# Reshaping a nanobody against the bacterial UPF0235 protein EDD80_10818

A glutamate sits in the C-terminal loop of the bacterial UPF0235 protein EDD80_10818, placing a negative charge beside a patch of leucine, valine and proline. This is the site our nanobody faces. Nothing here comes from measurement: structures and outcomes alike are computed.

Target sequence: MIQPHAEGVILFLHIQPGASTTEVAGLYGDSLKIRVHAPPVDGKANKALLDFLTKLFDVPRSRVQLLKGETGRKKSVLIRGISLPAAKAVLPEK

Starting nanobody: EVQLVESGGGVVQPGGSLRLSCVASRIDYKLSVMAWYRQTPGNQRDWLATILRNGITLYADSVKGRFTVSRDNAKNTVYLQMNSLRPEDTALYYCRDREYDYWGQGTLVTVSS

Numbering runs sequentially along each chain and follows no antibody scheme. In the starting model, binder Tyr37, Trp47, Arg96 and Arg98 surround target Glu93, while CDR2 lies across the neighboring nonpolar patch. Each variant is made from the best design so far, called the parent, and compared with it.

## K30R

Against the parent, the K30R variant is predicted to roughly tie on affinity. Neither lysine nor arginine makes a lasting target contact from this CDR1 position, and both are long and positively charged. The parent keeps Lys30.

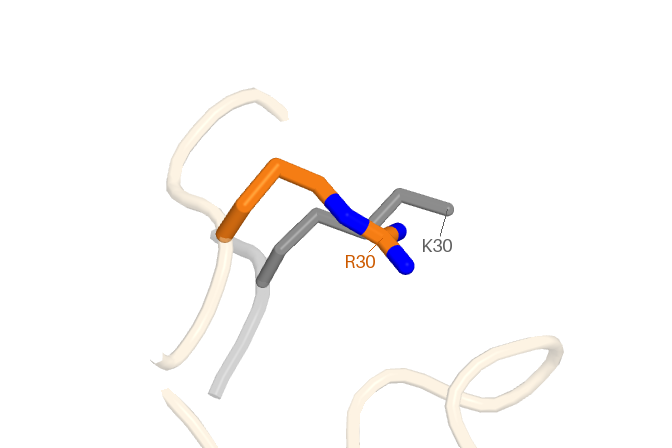
K30R is shown with the old side chain gray and the new one orange; target residues, blue in close-ups, are too distant to appear. Here and below, any dashes link polar atoms that lie close in one sampled model; the text goes by what most predictions agree on, which may be fewer bonds.

## N54T+I56F

For binding to the target, N54T+I56F is modelled as strongly unfavorable. In the parent's CDR2, Asn54 hydrogen-bonds to the backbone of target Lys55, and Ile56 rests against target Lys55 and Leu56. The variant cannot be placed reliably on the target. Threonine may not reach the backbone, or phenylalanine may crowd the helix, but the two effects cannot be separated.

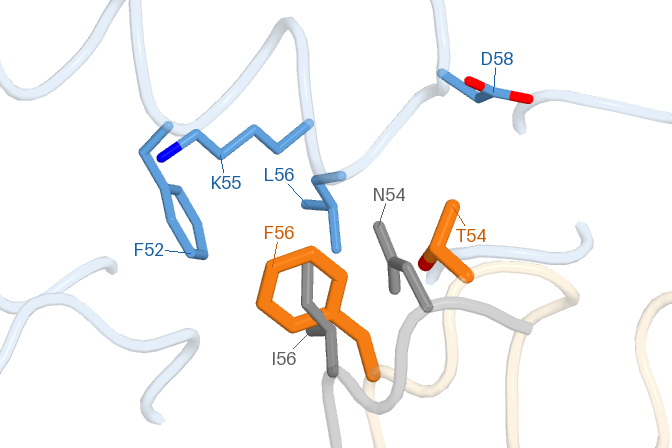
N54T+I56F is shown with target Phe52, Lys55, Leu56 and Asp58.

## N54Q+R96S

In summary, N54Q+R96S is a large predicted setback. Glutamine lengthens the amide side chain that reaches target Lys55, while serine removes the CDR3 charge that pairs with target Glu93. No dependable binding arrangement emerges, and either substitution could be responsible.

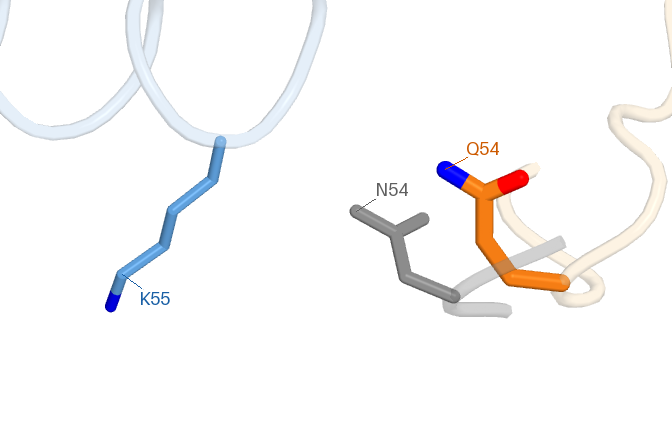
The N54Q substitution is shown beside target Lys55.

## L52W+L58Y

The computed verdict on L52W+L58Y is that it is highly detrimental. Binder Leu52 lies against target Leu56 and Val90, and binder Leu58 covers target Val24, Leu91 and Pro92. With aromatic rings at both CDR2 positions, the model finds no convincing fit. The patch may lack room for so much rigid bulk, even though the rings are largely hydrophobic.

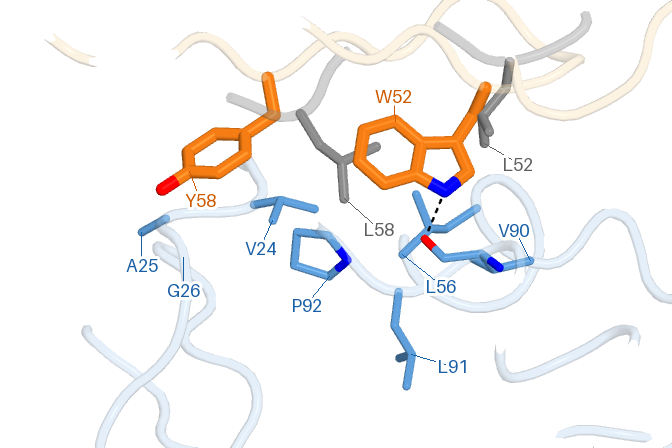
L52W+L58Y is shown among target residues including Val24, Leu56, Val90, Leu91 and Pro92.

## L58M

Compared with the parent, the L58M variant wins on predicted affinity. Binder Met58 keeps the contacts with target Val24, Leu91 and Pro92 and adds one with Val90. Methionine is unbranched and flexible, which probably lets it follow an uneven nonpolar surface more closely than leucine does. This variant becomes the parent.

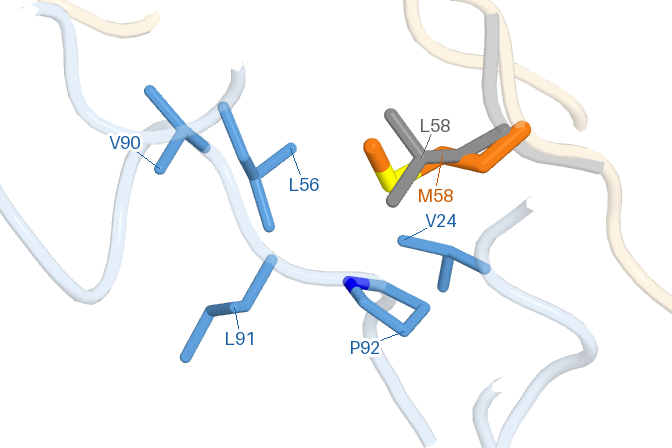
L58M is shown with target Val24, Leu56, Val90, Leu91 and Pro92.

## N54L+R98M

Toward this target, N54L+R98M is predicted to be very unfavorable. In CDR3, Arg98 forms a salt bridge with target Glu93, leans on Ala89, and hydrogen-bonds to the backbone of Lys88, Ala89 and Leu91. Methionine cannot replace those polar bonds, nor can leucine replace the one made by binder Asn54. Their combined loss may be why the variant has no credible placement.

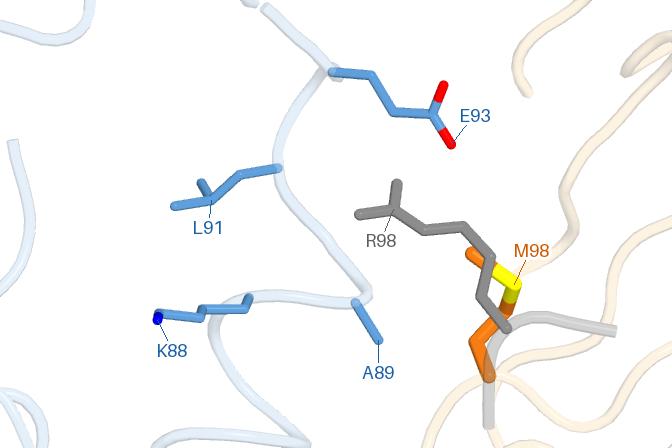
R98M is shown with target Lys88, Ala89, Leu91 and Glu93.

## V33I+M58L

V33I+M58L amounts to a setback in the model. In CDR1, Val33 touches target Val90, whereas the larger isoleucine touches Ala89 instead. Leucine at binder position 58 holds on to target Val24 and Pro92 but gives up Val90 and Leu91. Both positions thus let go of Val90, a plausible cost that cannot be assigned to either alone.

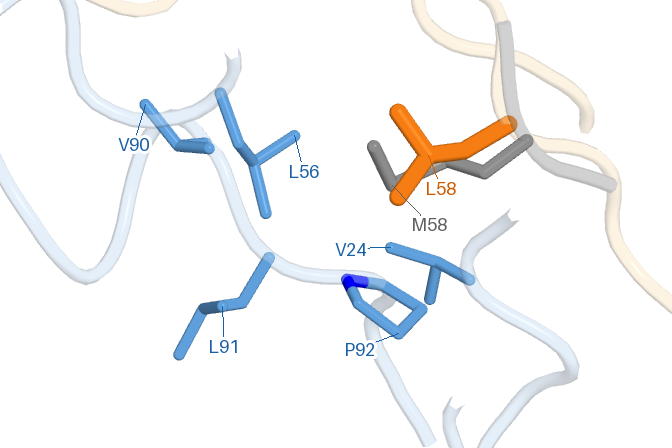
M58L is shown with target Val24, Leu56, Val90, Leu91 and Pro92.

## R98K+E99D

Modelling the R98K+E99D variant returns a beneficial verdict. Binder Lys98 retains the salt bridge to target Glu93, along with the packing and backbone hydrogen bond at Ala89, but loses the bonds to Lys88 and Leu91. Binder Glu99 has no stable contact, and its replacement Asp99 only grazes target Ala89.

These contacts do not explain the gain, which belongs to the pair. Notice that a design can improve while losing hydrogen bonds. Both substitutions join Met58 in the new parent.

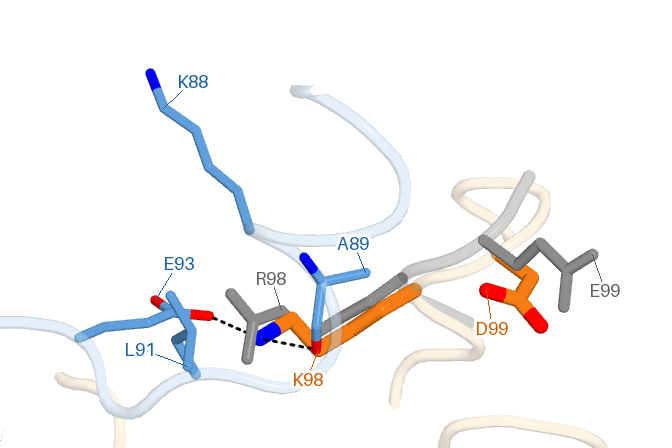
R98K+E99D is shown with target Lys88, Ala89, Leu91 and Glu93.

## N54P+M58K

Against the parent, the N54P+M58K variant loses heavily on predicted affinity. Its position on the target becomes uncertain. Proline removes the side-chain amide that bonds to target Lys55 and may distort CDR2, while lysine would bring a charge into the nonpolar patch around target Val24 and Leu91. Either could be costly.

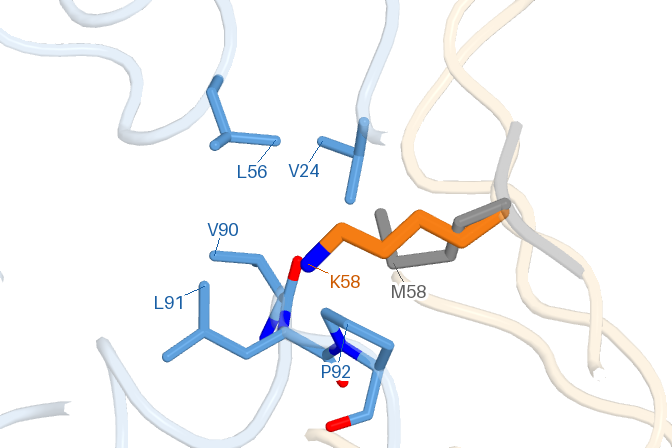
M58K, with the variant overlaid on the parent's pose, is shown with target Val24, Leu56, Val90, Leu91 and Pro92.

## Y29F+K30S

The expected effect of Y29F+K30S on target binding is sharply unfavorable. Neither CDR1 position holds a target contact before or after substitution, so the contacts offer no explanation. An indirect effect on the shape of the loop is one possibility.

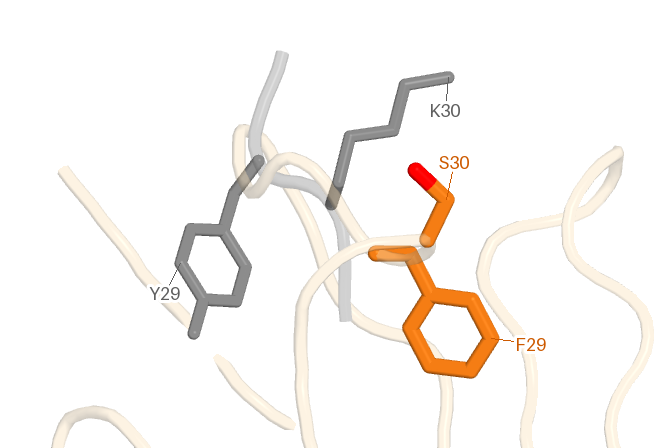
Y29F+K30S is shown with the parent overlaid on the variant's pose and no target residue near enough to draw.

## V33A

Summed up, V33A is a major computed setback. Alanine loses the contact that binder Val33 makes with target Val90, and binder Leu52 also comes away from target Leu56. This suggests that valine both fills space at the interface and supports the packing of CDR2.

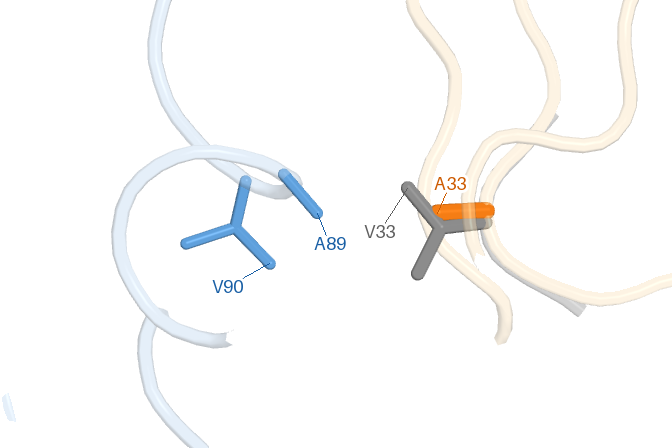
V33A is shown with target Ala89 and Val90.

## K30S

For the K30S variant, the prediction is a severely detrimental change. Binder Lys30 has no persistent target contact, yet with serine the complex cannot be modelled with confidence. This substitution could therefore account for the Y29F+K30S result by itself. Since arginine is tolerated in the starting design, length or positive charge may matter here, though the contacts do not show why.

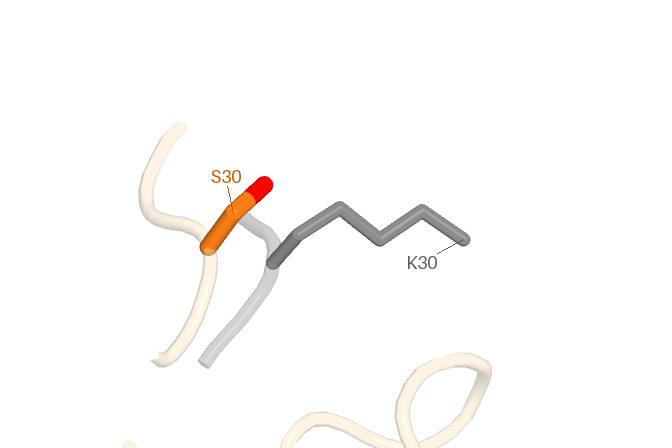
K30S is shown with no target residue close enough to appear.

## M58L

Set against the parent, the M58L variant loses on modelled affinity. Leucine still meets target Val24, Leu91 and Pro92 but no longer reaches Val90. This mirrors L58M and strengthens the inference that the extra contact is useful. It also means that V33I need not be the cause of the V33I+M58L loss.

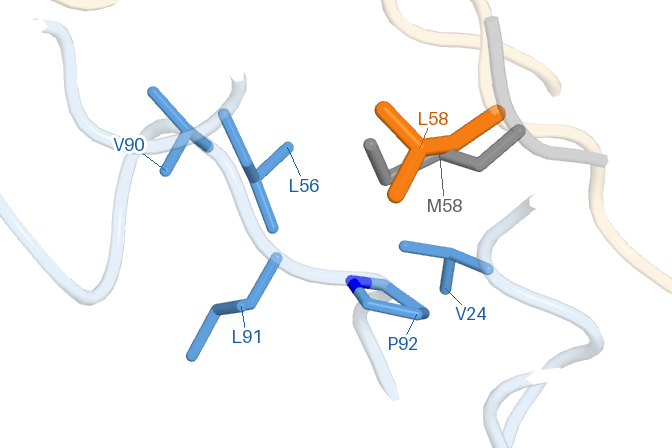
M58L is shown beside target Val24, Leu56, Val90, Leu91 and Pro92.

## S32N+V33A

At this target, S32N+V33A is computed to be strongly unfavorable. Binder position 32 makes no lasting contact as serine or asparagine, and Ala33 again loses target Val90. V33A alone is already very costly, so we can say only that Asn32 does not rescue it.

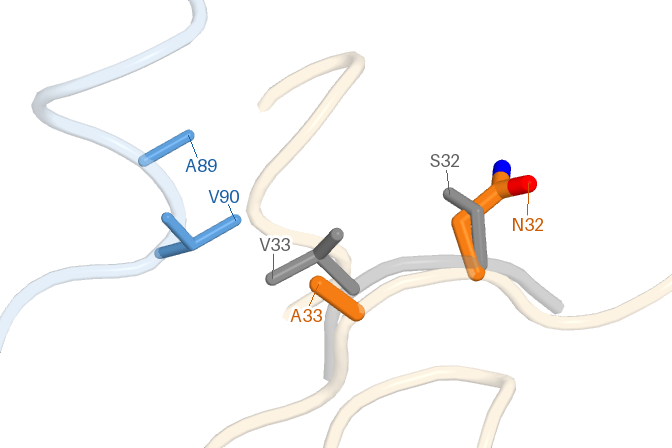
S32N+V33A is shown with target Ala89 and Val90.

## N54R

On balance, N54R is a predicted setback. Binder Arg54 forms a salt bridge with target Asp58 in place of asparagine's hydrogen bond to the Lys55 backbone. A surface salt bridge competes with water and restrains a long side chain, so it may repay less than the compact bond it replaces.

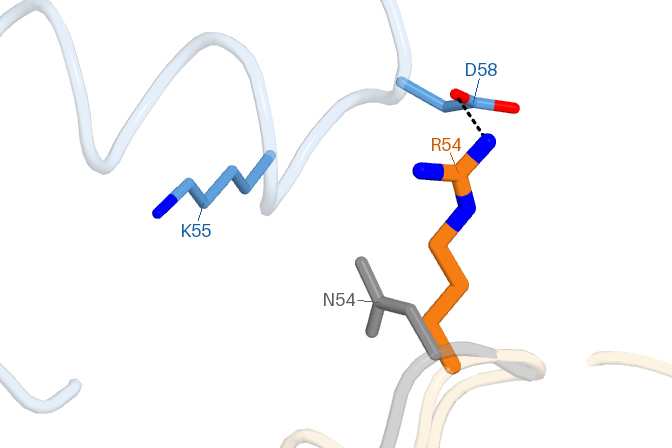
N54R is shown with target Lys55 and Asp58.

## Y100R

The modelled verdict on Y100R is that it is essentially inconsequential. Neither tyrosine nor arginine steadily engages the target from this CDR3 position. Binder Lys98 picks up a hydrogen bond to the backbone of target Leu91, but no clear benefit follows, and the parent keeps Tyr100.

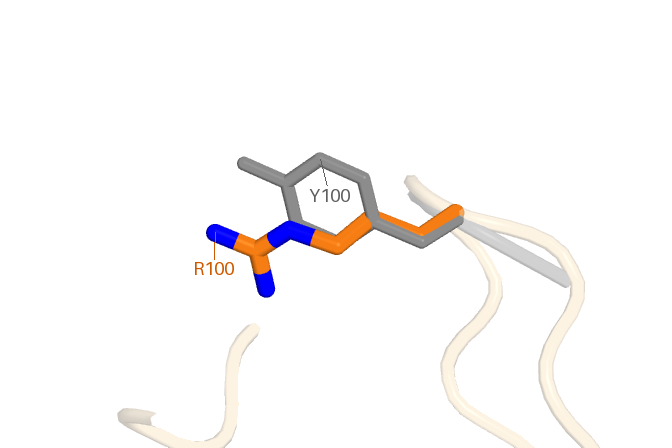
Y100R is shown with no target residue within drawing range.

## The resulting design: L58M+R98K+E99D

The best design carries L58M+R98K+E99D. It is predicted to bind far better than the starting nanobody, with moderate confidence in the modelled interface.

Final nanobody: EVQLVESGGGVVQPGGSLRLSCVASRIDYKLSVMAWYRQTPGNQRDWLATILRNGITMYADSVKGRFTVSRDNAKNTVYLQMNSLRPEDTALYYCRDKDYDYWGQGTLVTVSS

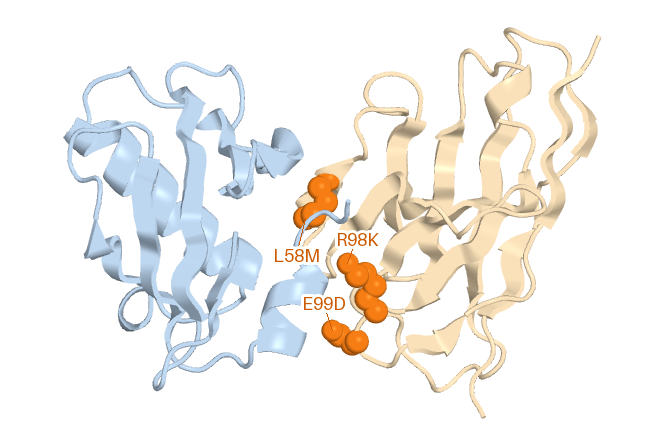
The whole complex is shown with the target pale blue, the binder pale orange and the L58M+R98K+E99D side chains as orange spheres.

## What this target wants from a binder

The predictions favor positive charge around target Glu93, supplied by binder Arg96 and Lys98. Lysine is favored over arginine at position 98 in company with Asp99, and is untested without it. Framework Tyr37 and Trp47 also enclose the glutamate, though no variant probes them.

Over the target's nonpolar patch, the models favor medium-sized hydrophobic side chains. Binder Val33, Leu52 and Met58 converge on target Val90, and binder Ile56 lies against target Phe52, Lys55 and Leu56. Methionine at binder position 58 is the best-supported gain, having been tested in both directions. At the edge of the patch, binder Asn54 offers a short amide to the backbone of target Lys55, and every variant that replaces it fares worse.

The predictions argue against shrinking binder Val33 to alanine, exchanging Asn54 for arginine, or replacing Lys30 with serine despite its lack of contacts. With less certainty, because the substitutions come in pairs, they also discourage aromatic bulk at binder positions 52, 56 and 58, a charge at 58, and loss of the positive charge at 96 or 98.